Designing a minibinder against an XRE family transcriptional regulator

The target is an XRE family transcriptional regulator from Lactobacillales, possibly a single domain of it. The site lies near its C-terminus, where strands and loops present hydrophobic side chains among several acidic ones.

Target sequence: MEFKDIIKHLRKKNQMTQEDLAKALNISKTTVSSWERGANYPTMDRVILLADYFRVSMNTFFEQVPNSEDTLLLPVLGPILCSSSITAKENICEYRETLKASLPSGNLFYIKVKDDAMAPKIPKGGFVLVKEQSTVKNGDIAAVLLKDTKEVTLKRVRKLDDYILLETVNEEYAPYLINEHNPAQMIGKAVKLEVDL

Starting design, a 76-residue minibinder: MENELPVIVRFPNGTEFEATESSLIQLIKIFEKYVKKKKDENAEEQLKILKKGFEEYKKKRREREERERRERRRRR

Computed backbone of the complex, before any changes:
């Protein structure tokens, strides 16, 4: 099922016009229309916004592929996107076979680690299993959307009163204090690291 | 508490965040350590905002303490 069909289905299921959806998401009707025609795909931040709005898993927008009685093919969210161009089709770079028995409950996806920001704890080239959730605890490693760059990345979360500070293990990377000038959104908790030797 | 004012940090768009003194000091130290090592405009901007909030807090704390000292003297 294509992304355009999923959006249209969810909108109609909720008895909304394209204008209603556009107003709810604070975007133009033309943008919604283009998605439903397949003329454009939403950026990752828009996929997360749609999932949140319709109260569905992000996996609703990504095709899941059953593999066998004992395994699933889980989506691997692909690379931290370049700043100037983002499409929904490029949000899944591959699928990874995973044993069902080893999986926690919930809506799950992988992130492929593309840099050394979380090294040595989480090495470049590793696959991190993420449980989709909107909040995490102090000290957790989370998958986050950095809204200015539209990057999906891993950060250690430090909660300090009203502040949320996103940190990396590698000190060569800048701390990221969540605020209106550094907007970010939690998309899930990192629960498992897998490294192919 | 009367001797522990909240620390208010104001961001350029007018958004305000409330913190304890210890949390703000910790944030300032984290950002200072990073900007000492690397040139990063966003990190320097965030540090500037945090320091401004802390200086405003210290000013308000001094003003409150001075007012309380004057009030105690009058009661005597």
């Amino acid at each position: 099922m294509e992304f355009k069909d999923i959006i249209k289905h969810l909108r109609k299921k909720n008895q909304m016009t394209q204008e209603d959806l556009a107003k709810a998401l604070n975007i133009s009707k033309t943008t919604v229309s283009s998605w439903e025609r397949g003329a454009n795909y939403p950026t990752m931040d828009r996929v997360i916004l749609l999932a949140d709005y319709f109260r569905v898993s992000m996996n609703t927008f990504f095709e899941q592929v059953p593999n066998s009685e004992d395994t699933l093919l889980l989506p691997v969210l692909g690379p931290i996107l370049c700043s100037s161009s983002i499409t929904a089709k490029e949000n899944i770079c591959e699928y990874r076979e995973t044993l069902k028995a080893s999986l926690p409950s919930g809506n799950l996806f992988y992130i492929k680690v593309k840099d050394d920001a979380m090294a040595p704890k989480i090495p470049k080239g590793g696959f991190v299993l993420v449980k989709e959730q909107s909040t995490v605890k102090n000290g957790d490693i989370a998958a986050v959307l950095l809204k200015d760059t539209k990057e999906v990345t891993l950060k250690r979360v430090r909660k300090l009163d009203d502040y949320i500070l996103l940190e990396t293990v590698n000190e060569e990377y800048a701390p990221y204090l969540i605020n209106e000038h550094n907007p970010a959104q939690m998309i899930g908790k990192a629960v498992k690291l897998e490294v192919d030797l | 508490m009367e001797n522990e004012l909240p620390v208010i940090v104001r961001f350029p768009n007018g958004t305000e965040f409330e913190a304890t003194e210890s949390s703000l000091i910790q944030l300032i130290k984290i950002f200072e350590k990073y900007v000492k090592k690397k040139k990063d405009e966003n990190a320097e901007e965030q540090l500037k905002i945090l320091k401004k909030g802390f200086e405003e807090y210290k000013k308000k704390r001094r003003e409150r303490e001075e007012r309380e000292r004057r009030e105690r003297r009058r009661r005597r």

All structures and binding outcomes here are computed predictions, and none has been measured in an experiment. Each variant makes swaps in the reference, the best binder so far, which at first is the starting design.

1. What happens on changing tyrosine 34 to phenylalanine and asparagine 42 to serine? Result: Predicted affinity falls. In the binder's first helix, Phe34 keeps the tyrosine's contacts with target Tyr173, Ala174 and Pro175 and adds Glu172. In its second helix, Ser42 loses the hydrogen bond to target Asn182, while elsewhere binder Asn13 lets go of target Glu180. The lost polar contacts may matter more than the altered ring.

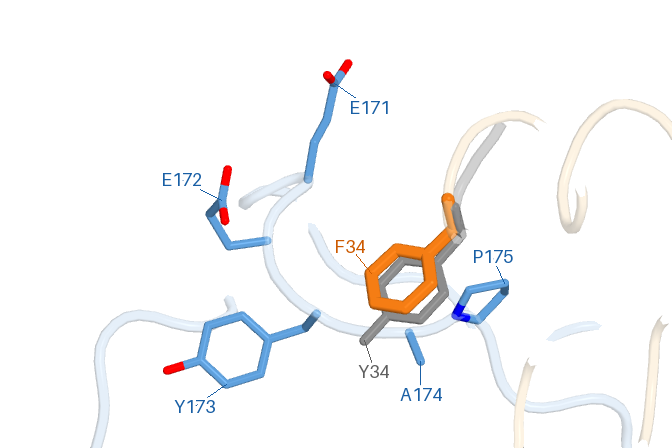
Tyrosine 34 to phenylalanine beside target Glu171 through Pro175, with the old side chain gray, the new one orange and target residues blue. The close-ups each come from a single predicted structure, whose polar contacts are dashed; the discussion ignores those that don't recur across predictions.

2. How does the design fare with asparagine 13 to glutamate and phenylalanine 31 to proline? Result: It is far less likely to bind, by the model, which cannot place it reliably. Binder Phe31 lay against target Leu165, Pro175 and Leu177, and loop residue Asn13 hydrogen-bonded to target Glu180. Proline probably disrupts the first helix, and glutamate could repel that acidic partner.

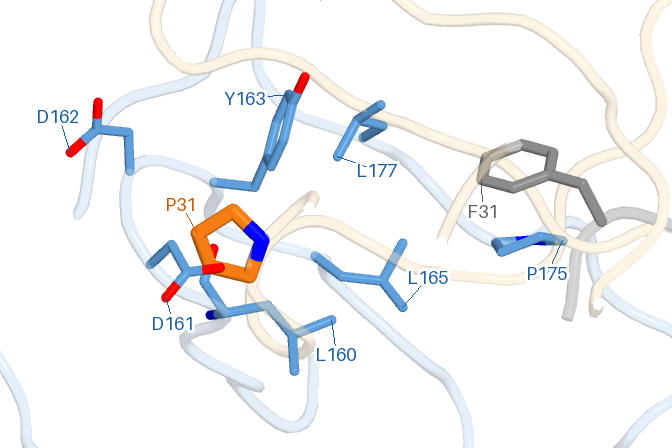
Phenylalanine 31 to proline, overlaid on the earlier pose near target Leu165, Pro175 and Leu177.

3. What follows from isoleucine 30 to serine and lysine 33 to arginine? Result: Predicted affinity rises sharply, and this variant becomes the reference. In the first helix, Ile30 rested on target Leu165 and Pro175; Ser30 keeps the proline contact and hydrogen-bonds to target Glu167. Arg33 retains the lysine's salt bridge to target Glu171 and adds one to Glu167, despite lying near the target's positive Arg158. Binder Glu16 also gains a backbone hydrogen bond to target Tyr163. Engaging Glu167 plausibly explains the gain, though neither swap can be credited alone.

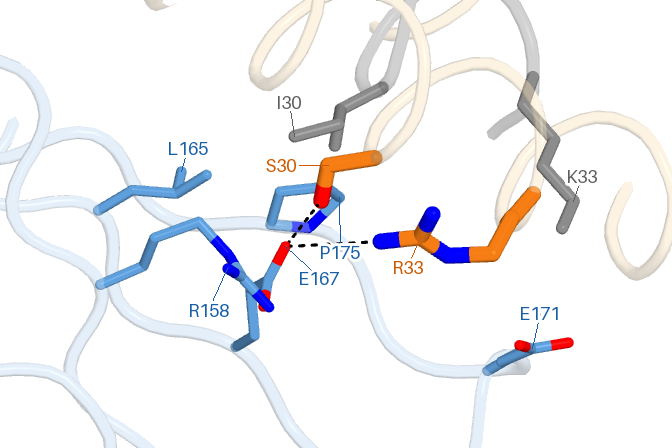
Isoleucine 30 to serine and lysine 33 to arginine, with target Arg158, Leu165, Glu167, Glu171 and Pro175.

4. What do threonine 20 to proline and serine 23 to aspartate do? Result: They are predicted to weaken binding greatly. Binder Thr20, in a loop, and Ser23, in the first helix, both hydrogen-bonded to target Asp161. The binder now sits differently, with Pro20 grazing target Asn179 and His181 and Asp23 bonding to that asparagine. Proline lacks a backbone NH and aspartate brings a like charge, so both probably suit Asp161 poorly.

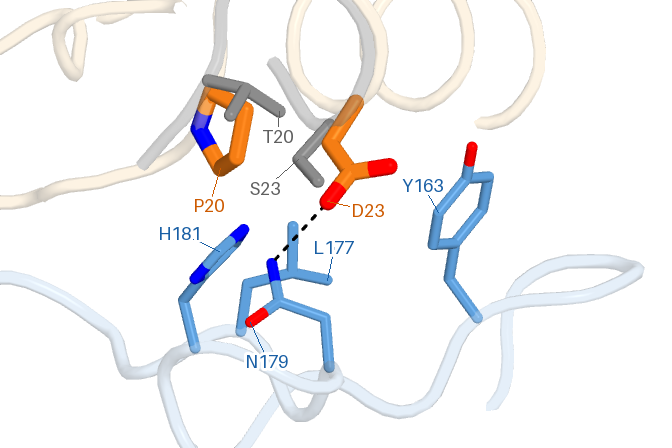
Threonine 20 to proline and serine 23 to aspartate, with the old binder overlaid on the new pose near target Asn179 and His181.

5. What is the effect of phenylalanine 17 to leucine with leucine 27 to valine? Result: Predicted affinity decreases steeply. On the binder's second strand, Leu17 still meets target Tyr163 but loses Leu177. In the first helix, Val27 scarcely reaches target Leu160 and Leu165, where leucine fitted closely. The smaller side chains seem to underfill this hydrophobic patch, and a new salt bridge from binder Lys37 to target Glu171 does not compensate.

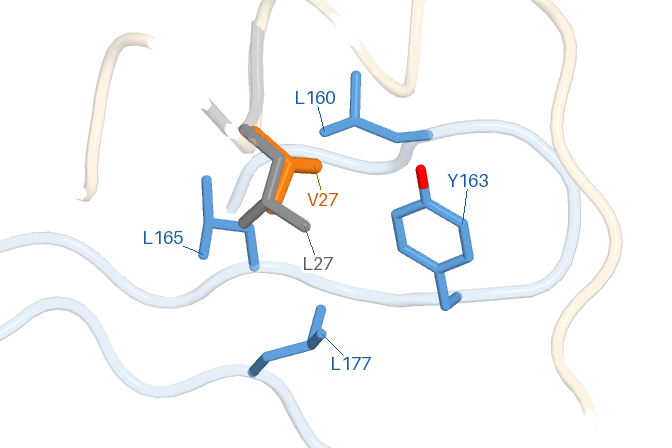
Leucine 27 to valine, with target Leu160, Tyr163, Leu165 and Leu177.

6. How about threonine 20 to valine and glutamine 26 to alanine? Result: The pair is predicted to impair binding severely. Binder Val20 keeps the backbone hydrogen bond to target Asp161 but has no hydroxyl for the side-chain bond. In the first helix, Ala26 only brushes target Arg158 and Leu160, which glutamine lay against. Either loss could be responsible.

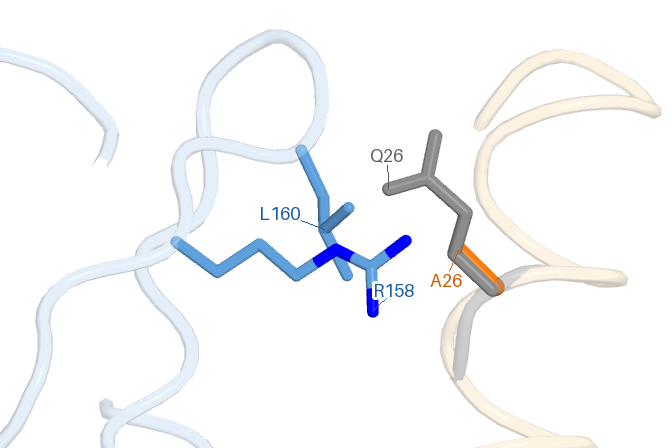
Glutamine 26 to alanine, with target Arg158 and Leu160.

7. What comes of glutamate 16 to aspartate and leucine 27 to phenylalanine? Result: Binding becomes much less likely, by the model, and no dependable arrangement emerges. Binder Glu16 made a backbone hydrogen bond to target Tyr163, and Leu27 nestled against target Leu160 and Leu165. A rigid ring may crowd that space, and aspartate is generally a poor strand former.

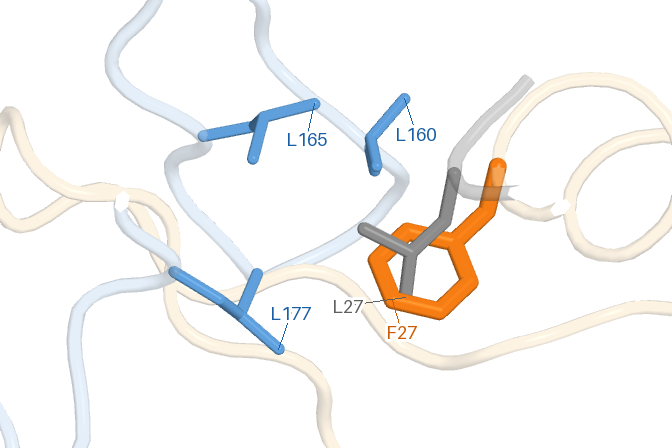
Leucine 27 to phenylalanine, overlaid on the earlier pose near target Leu160, Leu165 and Leu177.

8. Where do glutamate 16 to glutamine and alanine 19 to aspartate lead? Result: Predicted affinity falls a long way, leaving the binder's position uncertain. On its second strand, Ala19 sat against target Asp161 and Tyr163, so aspartate would probably press one acid against another. Gln16 could in principle keep the backbone bond to target Tyr163, but its share of the outcome is unknown.

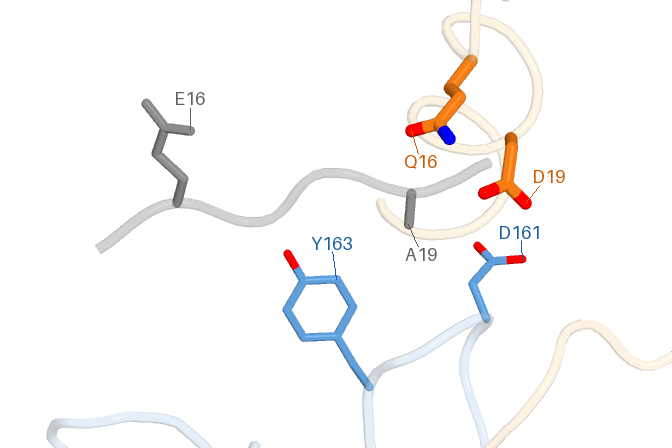
Alanine 19 to aspartate and glutamate 16 to glutamine, overlaid on the earlier pose near target Asp161 and Tyr163.

9. What happens with glutamine 26 to glutamate and phenylalanine 31 to methionine? Result: These swaps are predicted to weaken binding drastically, with no trustworthy placement. Binder Gln26 contacted target Arg158 and Leu160, and Phe31 contacted target Pro175. Methionine may fit the proline less well than a flat ring does. Glutamate might have been expected to suit the arginine, so the contacts offer only a partial explanation.

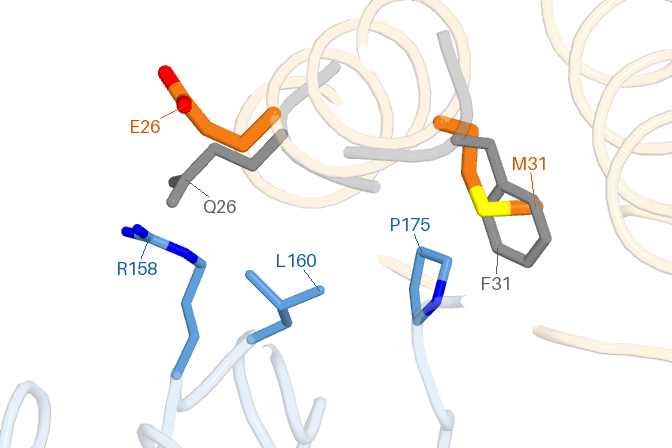
Glutamine 26 to glutamate and phenylalanine 31 to methionine, overlaid on the earlier pose near target Arg158, Leu160 and Pro175.

10. How do glutamate 18 to alanine and arginine 33 to lysine affect the design? Result: Predicted affinity decreases greatly, and the model settles on no clear complex. Binder Glu18 bonded through its backbone to target Tyr163, while Arg33 bridged target Glu167 and Glu171. Alanine may loosen the second strand, and lysine may reach only Glu171, as it did in the starting design.

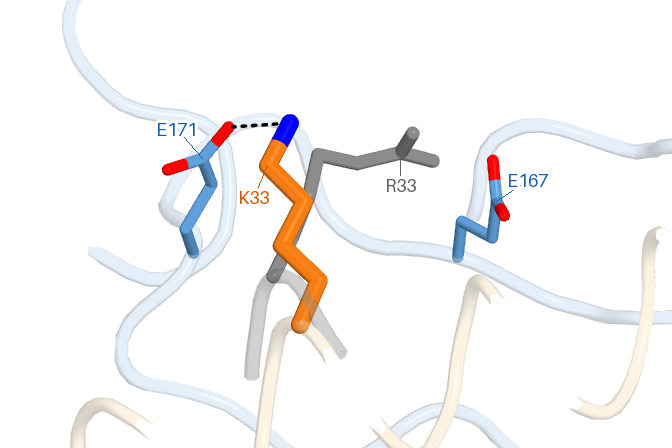
Arginine 33 to lysine, with target Glu167 and Glu171.

11. What about phenylalanine 17 to leucine with serine 23 to aspartate? Result: This variant is far less likely to bind, by the model. Binder Leu17 holds on to both target Tyr163 and Leu177 here. Asp23 hydrogen-bonds to the backbone of target Asp161 and Asp162 but, unlike serine, puts a negative charge beside theirs. Binder Glu16 and Thr20 lose their backbone bonds to the target, suggesting that repulsion unsettles this edge.

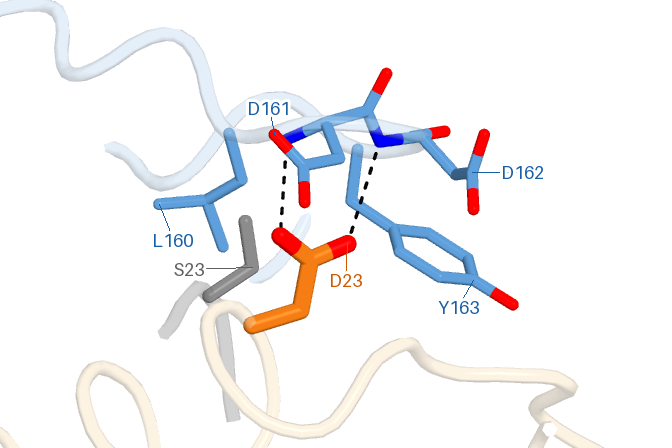
Serine 23 to aspartate, with target Leu160, Asp161, Asp162 and Tyr163.

12. What do asparagine 13 to isoleucine and glutamate 18 to glutamine bring? Result: They are predicted to impair binding heavily, and the binder cannot be positioned with confidence. Its Asn13 touched target His181, and its Glu18 made a backbone bond to target Tyr163. These contacts do not readily explain so large a change, although isoleucine may fit a turn less well than asparagine.

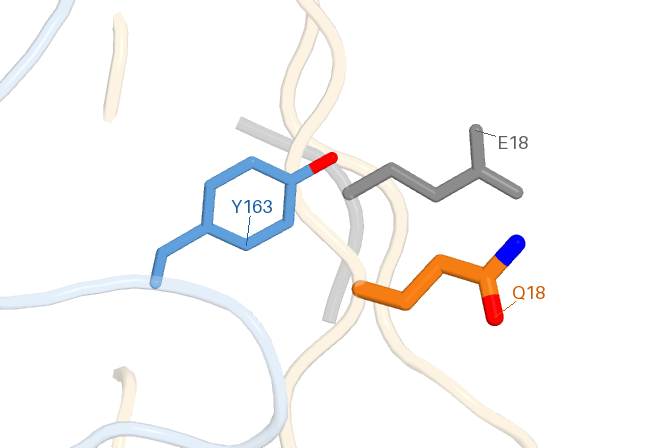
Glutamate 18 to glutamine, with target Tyr163.

13. How does phenylalanine 17 to leucine fare alongside serine 30 to tyrosine? Result: Predicted affinity falls sharply, with no reliable binding geometry. Binder Ser30 hydrogen-bonded to target Glu167 and touched Pro175, in a space that may be too tight for tyrosine. Removing the Phe17 ring from against target Tyr163 and Leu177 could add to the cost.

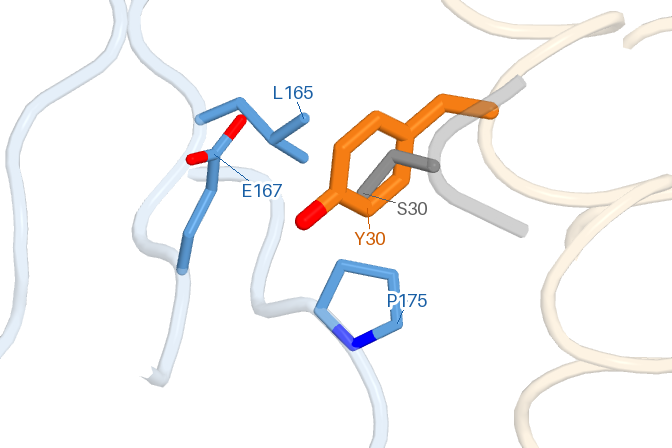
Serine 30 to tyrosine, with target Leu165, Glu167 and Pro175.

14. What comes of glutamate 16 to asparagine and alanine 43 to tyrosine? Result: The swaps are predicted to improve binding, and both carry forward into the new reference. In the second helix, Ala43 had no lasting target contact, whereas Tyr43 lies against target Ala174 and Pro175 and hydrogen-bonds to the proline's backbone. Asn16 preserves the backbone bond to target Tyr163. Binder Leu27 gains target Leu177, while binder Ser30 leaves Pro175. The tyrosine's added reach is a plausible cause, but it is not tested alone.

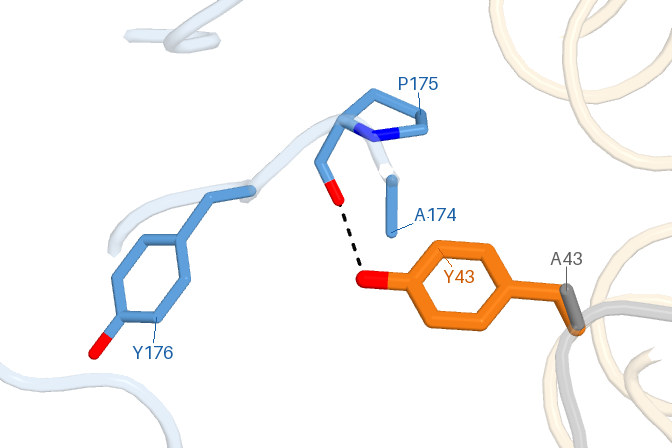
Alanine 43 to tyrosine, with target Ala174, Pro175 and Tyr176.

15. What is the effect of threonine 15 to alanine and lysine 37 to arginine? Result: Predicted affinity decreases steeply. On the second strand, Thr15 touched target His181, and in the first helix, Lys37 lay along target Glu171 and Glu172. The binder shifts, and neither replacement keeps a steady contact. Since arginine is also positive, charge at position 37 appears insufficient to hold the arrangement.

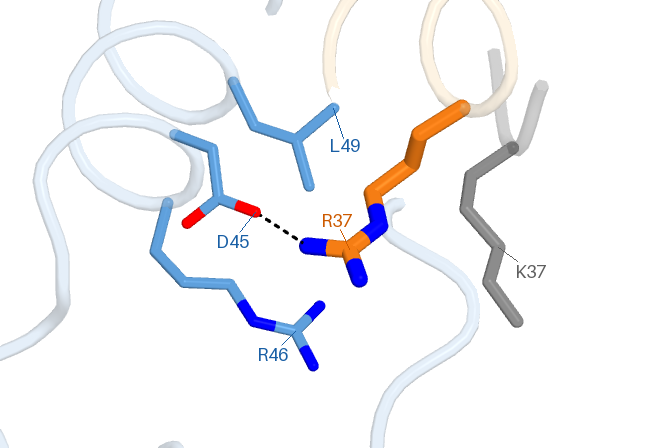
Lysine 37 to arginine, with the old binder overlaid on the new pose near target Asp45, Arg46 and Leu49.

16. What follows from glutamate 18 to phenylalanine and alanine 19 to phenylalanine? Result: By the model, the design is much less likely to bind, and its placement is unresolved. Binder Glu18 made a backbone bond to target Tyr163, and Ala19 fitted against target Asp161 and Tyr163. Bulky rings probably keep the strand from approaching so closely.

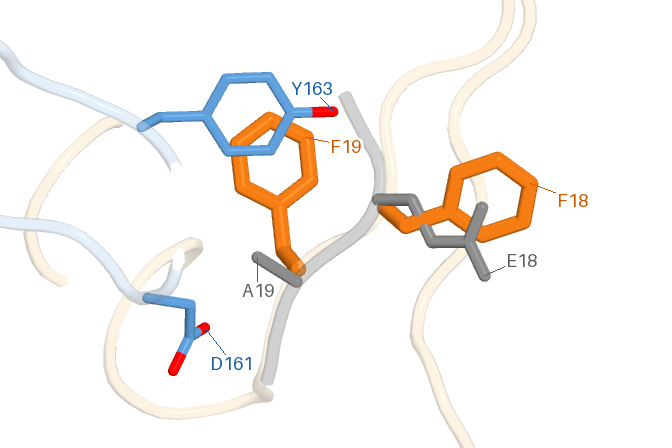
Glutamate 18 and alanine 19 each to phenylalanine, overlaid on the earlier pose near target Asp161 and Tyr163.

17. What happens with asparagine 13 to isoleucine and arginine 33 to lysine? Result: The combination is predicted to weaken binding greatly, and no convincing complex forms. Binder Asn13 contacted target His181, and Arg33 paired with target Glu167 and Glu171. Lysine may span those acids less well than arginine's broad tip. Each swap also appeared with another partner in a much poorer variant, so their effects remain entangled.

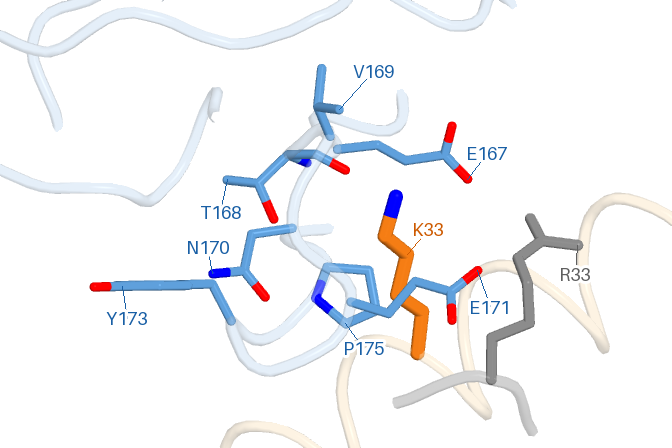
Arginine 33 to lysine, overlaid on the earlier pose near target Glu167, Glu171 and Tyr173.

The best design overall is variant 14, which combines isoleucine 30 to serine, lysine 33 to arginine, glutamate 16 to asparagine and alanine 43 to tyrosine. Its predicted affinity is far above that of the start, and its interface is modelled with confidence.

Final sequence: MENELPVIVRFPNGTNFEATESSLIQLIKSFERYVKKKKDENYEEQLKILKKGFEEYKKKRREREERERRERRRRR

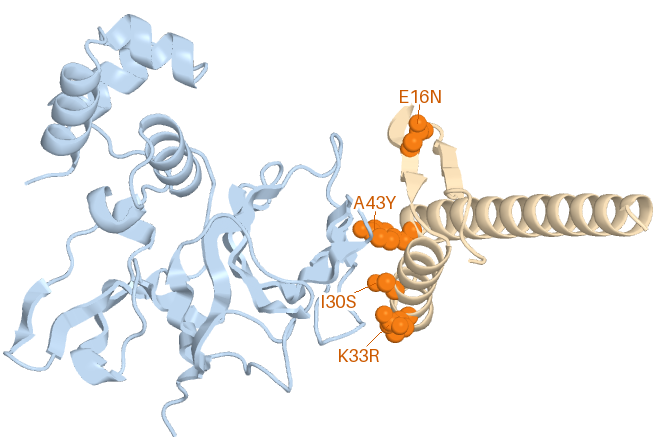
The final complex, with the target pale blue, the binder pale orange and side chains that differ from the start as orange spheres.

What does this target want from a binder? Because the swaps came in pairs, preferences at single positions are inferences. The predictions favor polar partners for the target's acids: serine at binder position 30 for Glu167, arginine at 33 for Glu167 and Glu171, and small hydroxyl side chains at 20 and 23 for Asp161. They also favor a close-lying strand, with backbone bonds from binder positions 16 and 18 to target Tyr163 and a small residue at 19.

For the hydrophobic surface, the predictions favor binder Phe17 on target Tyr163 and Leu177, binder Leu27 among the target's leucines, and aromatic rings at binder positions 31, 34 and 43 around target Pro175. Binder Asn13, Thr15, Gln26 and Lys37 appear worth keeping at the edges. The changes to avoid, by these predictions, are acids at binder positions 19 and 23, proline at 20 or 31, lysine in place of Arg33, smaller side chains at 17, 26 or 27, and large rings at 18, 19, 27 or 30.